# Design review: a nanobody against a Weissella DUF1810 protein

The target was a DUF1810 domain-containing protein from Weissella.

Target sequence: MDEALANDIKRFILAQDEANSFQTAVDELTAGKKDSHWMWWVFPQLRALGTSERAVYYGLADVDEARAYLANDTLQERLLKVTNIVLGLTTTDIEAVFGDVDARKLQAAWTLFEAVATDKTPFATGLDRYFDGERHSATLAEI

Starting nanobody, numbered sequentially along the chain: DVQLVESGGGLVQPGGSLRLSCAASESINDDTINAWYRQGPGEQRELVAVIVGSSIKNYADSVKGRFTISRDNAKNMVYLLMSNLRPEDTAVYYCNRFNGGPWGQGTQVTVSS

Here is the predicted structure of the unmutated complex.
Amino acid sequence: MDEALANDIKRFILAQDEANSFQTAVDELTAGKKDSHWMWWVFPQLRALGTSERAVYYGLADVDEARAYLANDTLQERLLKVTNIVLGLTTTDIEAVFGDVDARKLQAAWTLFEAVATDKTPFATGLDRYFDGERHSATLAEI
Amino acid sequence: DVQLVESGGGLVQPGGSLRLSCAASESINDDTINAWYRQGPGEQRELVAVIVGSSIKNYADSVKGRFTISRDNAKNMVYLLMSNLRPEDTAVYYCNRFNGGPWGQGTQVTVSS
Repeated sequence: MDEALANDIKRFILAQDEANSFQTAVDELTAGKKDSHWMWWVFPQLRALGTSERAVYYGLADVDEARAYLANDTLQERLLKVTNIVLGLTTTDIEAVFGDVDARKLQAAWTLFEAVATDKTPFATGLDRYFDGERHSATLAEI
Repeated sequence: DVQLVESGGGLVQPGGSLRLSCAASESINDDTINAWYRQGPGEQRELVAVIVGSSIKNYADSVKGRFTISRDNAKNMVYLLMSNLRPEDTAVYYCNRFNGGPWGQGTQVTVSS
């Protein structure tokens, strides 16, 4: 079995650092509108949920990898930063911010990280504010 | 039906260079992840390089700093530039989409004095 690049937690940092992609995510979310293609490595979801090559490559393999993501100081800091930016938006229309598809990815990511985080509060708050408290059912079925 | 045809392999001395090419039968877009794999004698196939979009690249530690993956979406081509080759780089090299379909024939790279 390949000790593949798709299981190396550093793949997220490489994607976030390339061409200032993470800073682009910060800037766009601060302005209230996602315009660029950074969802896969900024708000990752479980691998089982996606079929595209990016969804598989940047998919978190399981809850253990989600815990490893949060155990990485850089990834934890960045995830909390963008989560807090979204929580600070004045709109409650999350689909206007992310678009329909990426709003579902946000719900999936926050559901996953709520399940594995020691401090669940930022993720639970986001799910309550933007999704009527509804967790992502396909994510729950996989954990 | 996506087909990927590898070429550019050959016999090269240690320290030498080769450029491998991969011609795709279908369009390459920003959602595509292209990859180079290799399989040495008696070994399992291993992923050695990936390219995501036009610029996000990652490499196995064994080739980092020596190999460069690139792609040309207009030509539907993916490349692997191999520098400072070592005997342990001897393998059949395959291109594919990451987690993709059937394997092609590959292209043999042999690094030997």

Every structure and every change in binding described here was computed, not measured.

## 1. V52P, N58H and F98Y

Together, V52P, N58H and F98Y sharply reduced predicted binding. In the starting design, which was the first template, the binder's CDR2 rested Val52 against target Tyr57 and Tyr58, and Asn58 against target Leu14. Phe98 in CDR3 met target Ala6, Val56 and Tyr57. The mutant could not be placed reliably on the target. Proline may have distorted CDR2, but no substitution could be blamed individually, and none was kept.

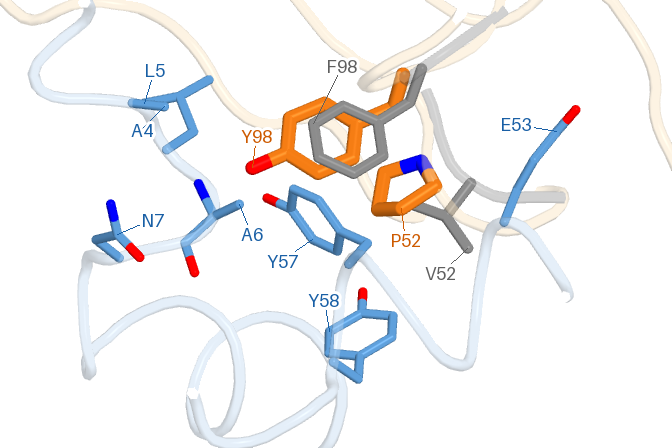
F98Y and V52P are overlaid on the template's pose near target Ala6, Tyr57 and Tyr58, with old side chains gray, new ones orange and target residues blue. In every panel, a dashed line is a polar contact in that particular model; a bond that most other predictions lack is treated as absent in the text.

## 2. I56V and N58S

Next to the template, the I56V and N58S mutant was predicted to bind far worse. In CDR2, Ile56 had covered target Ala15 and Glu18, while Asn58 had touched target Leu14. Both replacements were shorter and perhaps left this surface poorly filled, though there was no dependable model of the complex to confirm it. The template stayed.

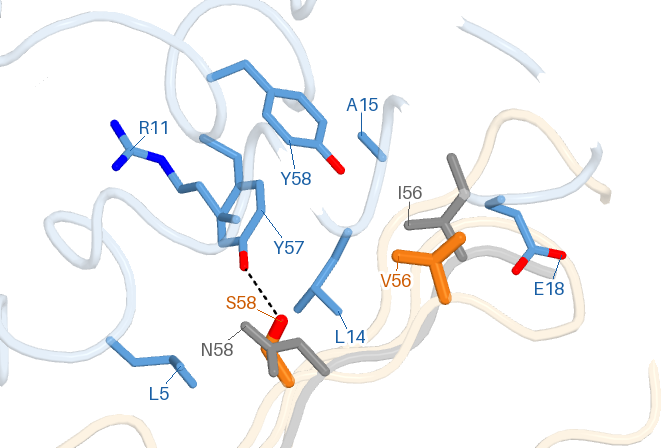
I56V and N58S are shown with target Leu14, Ala15 and Glu18.

## 3. N99K

With N99K, the complex was expected to form about as readily as before. Asn99 in CDR3 had only grazed target Val56. Lysine hydrogen-bonded to the backbone of target Thr51 and lay against target Glu53, but binder Arg97 lost its packing on that glutamate. The gain and loss may have cancelled, and the substitution was not adopted.

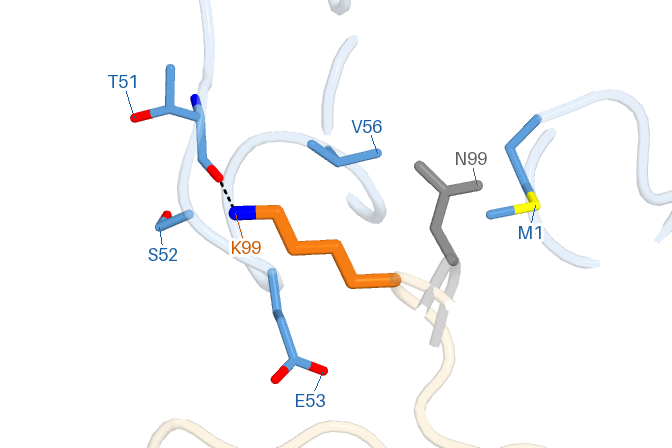
N99K is shown with target Thr51, Glu53 and Val56.

## 4. G53Y and S55D

G53Y and S55D greatly lowered predicted affinity. In CDR2, Gly53 had brushed target Arg54, and Ser55 had sat against target Glu18. No convincing pose emerged for the mutant. Aspartate could have been repelled by that glutamate, or tyrosine could have crowded a turn suited to glycine. Both were dropped.

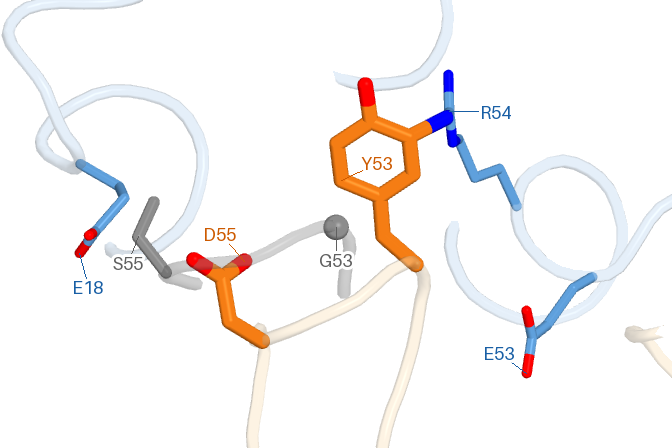
G53Y and S55D are shown with target Glu18, Glu53 and Arg54.

## 5. I33F, Y59D and N99W

The binder received I33F, Y59D and N99W, and the outcome for computed binding was a steep decline. Ile33 in CDR1 had nestled among target Glu53, Arg54 and Tyr57, with its backbone hydrogen-bonded to the glutamate. Binder Tyr59 and Asn99 had only skimmed target Leu5 and Val56, respectively. Phenylalanine may have been too bulky for its site, but three simultaneous changes and an uncertain pose left the cause open. The template was unchanged.

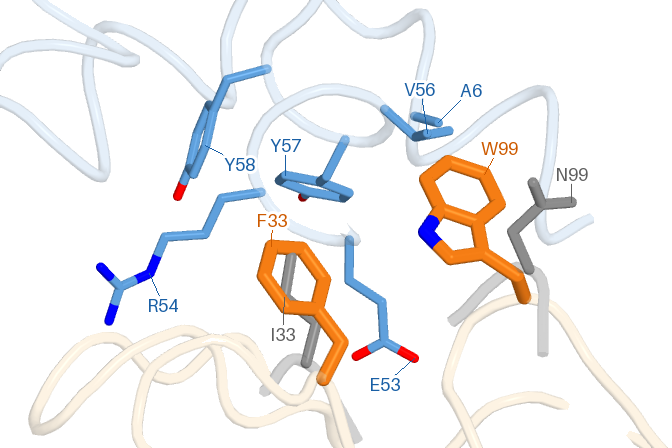
I33F and N99W are shown with target Glu53, Arg54, Val56 and Tyr57.

## 6. F98Y and N99R

With F98Y and N99R, the mutant ranked above the template in predicted binding. In CDR3, Tyr98 preserved the ring's contacts with target Ala6, Val56 and Tyr57 and added a hydrogen bond to target Glu3. Binder Arg99, replacing a scarcely engaged asparagine, formed a salt bridge with the same glutamate and leaned on target Val56, although it came near the positive charge of target Arg47.

In the binder's framework, Arg45 gained contact with target Met1, and Leu47 paired backbones with target Asp2, while binder Val50 lost contact with target Leu5. Engaging the target's acidic N-terminus plausibly outweighed the costs, though neither substitution was tested alone. This mutant became the template.

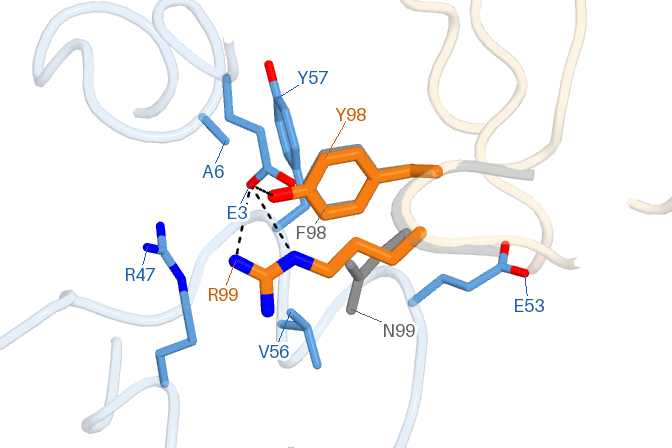
F98Y and N99R are shown with target Glu3, Ala6, Arg47, Val56 and Tyr57.

## 7. T32Q, I56T and Y59L

T32Q, I56T and Y59L cut modelled binding severely. In this template, binder Ile56 lay against target Ala15, Glu18 and Trp41, whereas binder Thr32 and Tyr59 hardly reached target Glu53 and Leu5. The mutant had no trustworthy pose. Putting a smaller, polar threonine at the best-packed of the three positions was a plausible but unproven cause. None was carried forward.

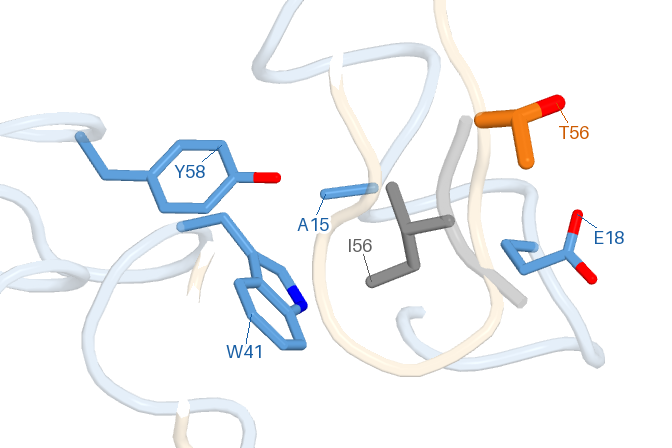
I56T is overlaid on the template's pose near target Ala15, Glu18, Trp41 and Tyr58.

## 8. S55A

Compared with the template, the S55A mutant was predicted to bind better. Ser55 in CDR2 had been hydrogen-bonded to target Glu18, and alanine gave up that bond while keeping the packing. Binder Val50 and Asn58 both gained contact with target Leu5, and the asparagine also hydrogen-bonded to target Tyr57. The serine's bond may have been worth little in competition with water, and the loop may have settled better without it. S55A joined the template.

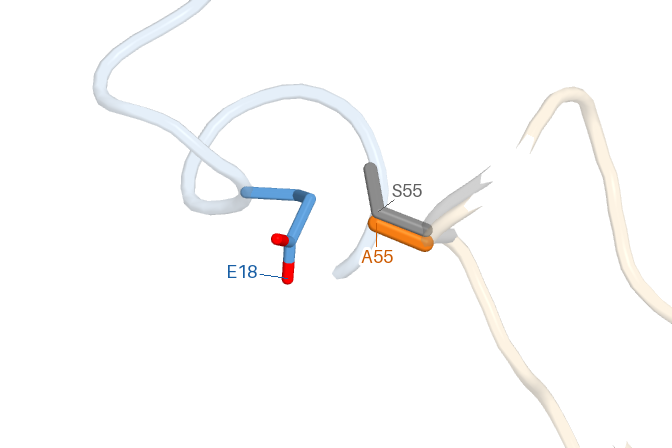
S55A is shown with target Glu18.

## 9. N34L

After N34L, the complex was expected to form less readily. Neither asparagine nor leucine at this CDR1 position made sustained contact with the target. Elsewhere, binder Asn58 lost its hydrogen bond to target Tyr57, while binder Asp61 no longer sat near the like charge of target Asp8. These opposing, indirect changes did not clearly explain the result. The template stayed.

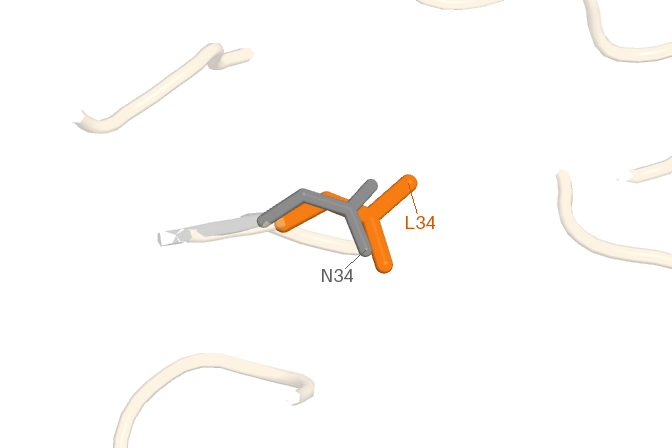
N34L is shown with no target residue near enough to draw.

## 10. N58I

N58I lowered computed affinity by a wide margin. Asn58 in CDR2 had touched target Leu5 and Leu14 and hydrogen-bonded to target Tyr57. Those leucines might have seemed good partners for isoleucine, yet the mutant could not be positioned with confidence. The site probably suited the shape or polarity of an amide better than a branched hydrocarbon. Asparagine was retained.

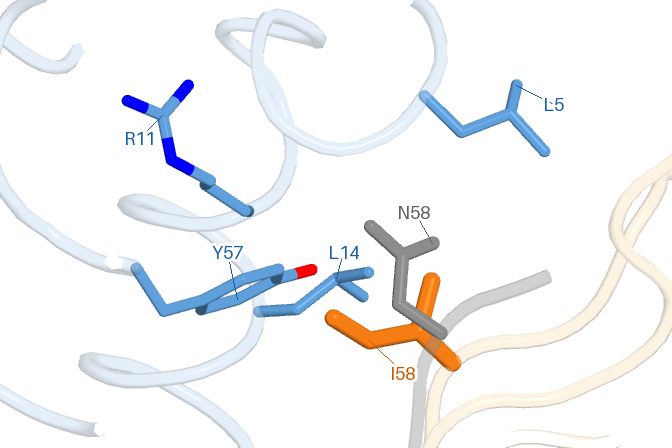
N58I is shown with target Leu5, Arg11, Leu14 and Tyr57.

## 11. I33K, G53E and K57W

I33K, G53E and K57W were introduced together, and the predicted outcome was a large decline in binding. Binder Ile33 had fitted against target Glu53, Arg54 and Tyr57, while binder Gly53 and Lys57 had made glancing contact with target Arg54 and Leu14. Burying a charge at binder position 33, or losing the flexible glycine, could have been costly, but no reliable pose was available to distinguish these possibilities. The mutant was set aside.

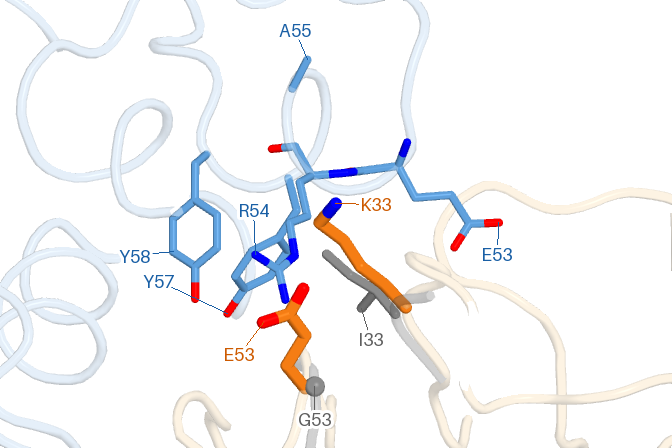
I33K and G53E are overlaid on the template's pose near target Glu53, Arg54 and Tyr57.

## 12. I33V and G101E

With I33V and G101E, the mutant ranked roughly alongside the template in predicted binding. Val33 in CDR1 kept isoleucine's backbone hydrogen bond to target Glu53 and its packing against target Glu53, Arg54 and Tyr57, suggesting that the extra carbon was dispensable. Position 101 in CDR3 had no lasting target contact before or after. Binder Leu47 lost contact with target Glu3, binder Asn58 lost its bond to target Tyr57, and binder Asp61 was no longer near target Asp8. The template was kept.

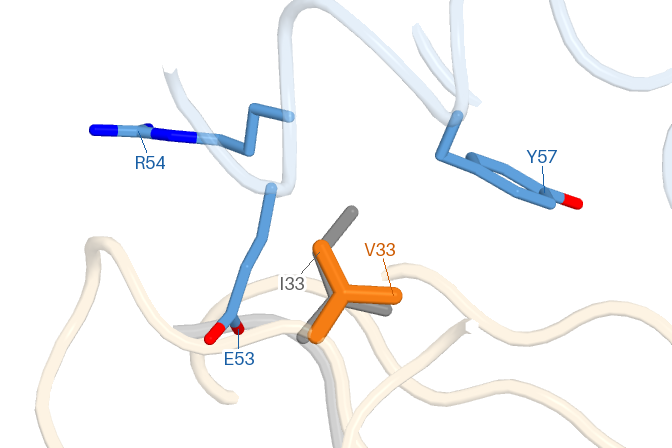
I33V is shown with target Glu53, Arg54 and Tyr57.

## 13. T32N, I33V and N34L

Together, T32N, I33V and N34L boosted predicted binding. In CDR1, Asn32 hydrogen-bonded to target Glu53, which threonine had scarcely reached. Binder Val33 preserved isoleucine's contacts, and binder Leu34 still had no steady partner on the target.

As with N34L alone, binder Asn58 lost its bond to target Tyr57 and binder Asp61 left the vicinity of target Asp8, so those shifts did not track the outcome. The new hydrogen bond was a reasonable explanation, but T32N was never isolated, and the three neighbors may have reshaped the loop jointly. All three entered the template.

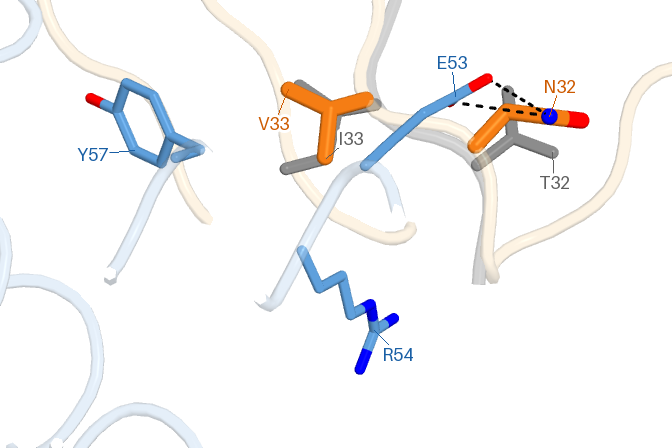
I33V and T32N are shown with target Glu53, Arg54 and Tyr57.

## 14. I56E

With I56E, the complex was predicted to form far less readily. Glutamate at this CDR2 position hydrogen-bonded to target Tyr58 but abandoned isoleucine's packing against target Ala15, Glu18 and Trp41. Binder Ala55 also lost contact with target Glu18. A carboxylate was probably unwelcome on a partly hydrophobic patch that already held an acid, and one hydrogen bond did not appear to compensate. Isoleucine stayed.

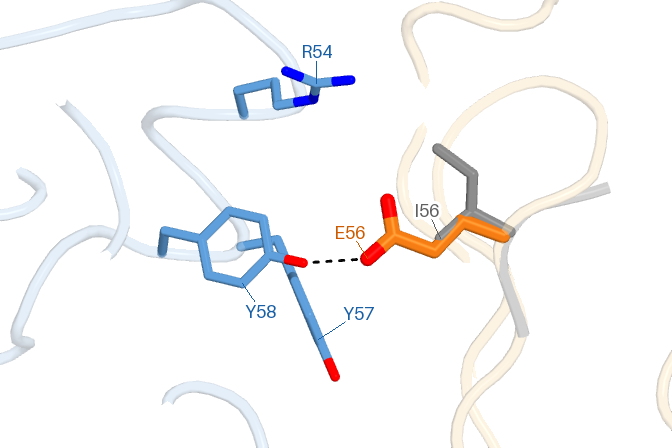
I56E is shown with the old binder overlaid on the new pose, near target Arg54, Tyr57 and Tyr58.

## 15. K57R and Y98N

Against the template, the K57R and Y98N mutant was computed to bind much worse. Lys57 in CDR2 had only brushed target Leu14, whereas Tyr98 in CDR3 had contacted target Glu3, Ala6, Val56 and Tyr57 and hydrogen-bonded to the glutamate. Losing that ring seemed likelier to matter than exchanging one positive residue for another, but the two were not separated and the pose was unresolved. Neither was kept.

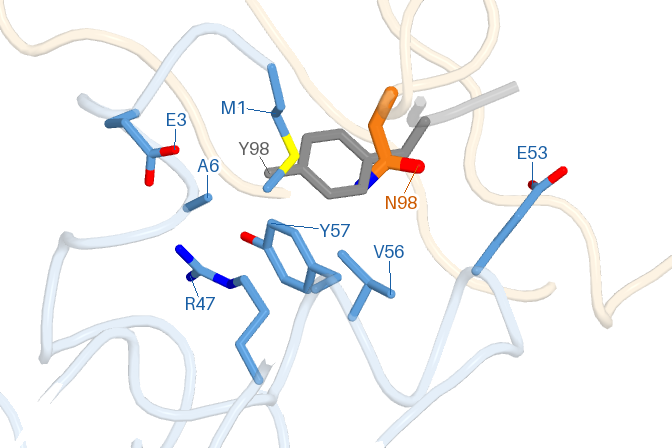
Y98N is shown with target Glu3, Ala6, Val56 and Tyr57.

## The final design

The best design was mutant 13, which carried T32N, I33V, N34L, S55A, F98Y and N99R. It was predicted to bind far better than the starting nanobody, with a confidently modelled interface.

Final sequence: DVQLVESGGGLVQPGGSLRLSCAASESINDDNVLAWYRQGPGEQRELVAVIVGSAIKNYADSVKGRFTISRDNAKNMVYLLMSNLRPEDTAVYYCNRYRGGPWGQGTQVTVSS

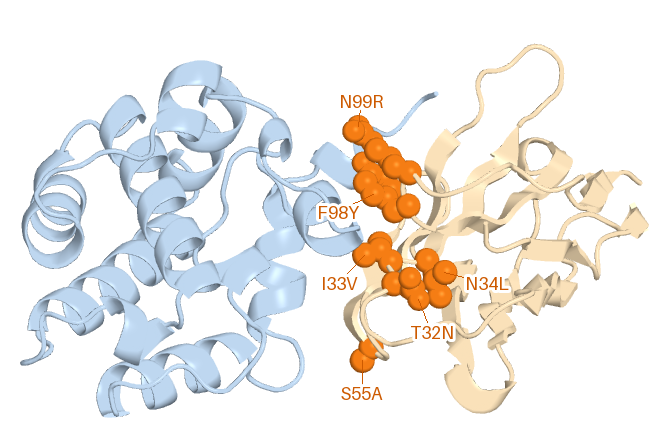
The final complex is shown with the target pale blue, the binder pale orange and side chains that differ from the start as orange spheres.

## What this target wants from a binder

The predictions favored nonpolar packing around target Tyr57, supplied by binder Val33, Val50, Val52 and Tyr98, with polar partners for the nearby acids. In CDR3, they favored tyrosine at 98 paired with arginine at 99, both reaching target Glu3. Binder Asn32 and Arg97 engaged target Glu53, and the framework lay along target Met1 and Asp2.

In CDR1, position 33 suited a compact aliphatic residue, either isoleucine or valine. In CDR2, the predictions favored alanine over serine at 55, a hydrophobic isoleucine at 56 against target Ala15, Glu18 and Trp41, and asparagine at 58 beside target Leu5 and Leu14.

The clearest things to avoid were an acid at binder position 56 and isoleucine at 58, each tested alone. Evidence against a bulky or charged residue at binder position 33, replacing binder Gly53, or removing the ring at 98 came only from combined substitutions. An added hydrogen bond did not by itself signal better predicted binding: the mutants that improved also kept nearly all of the existing packing.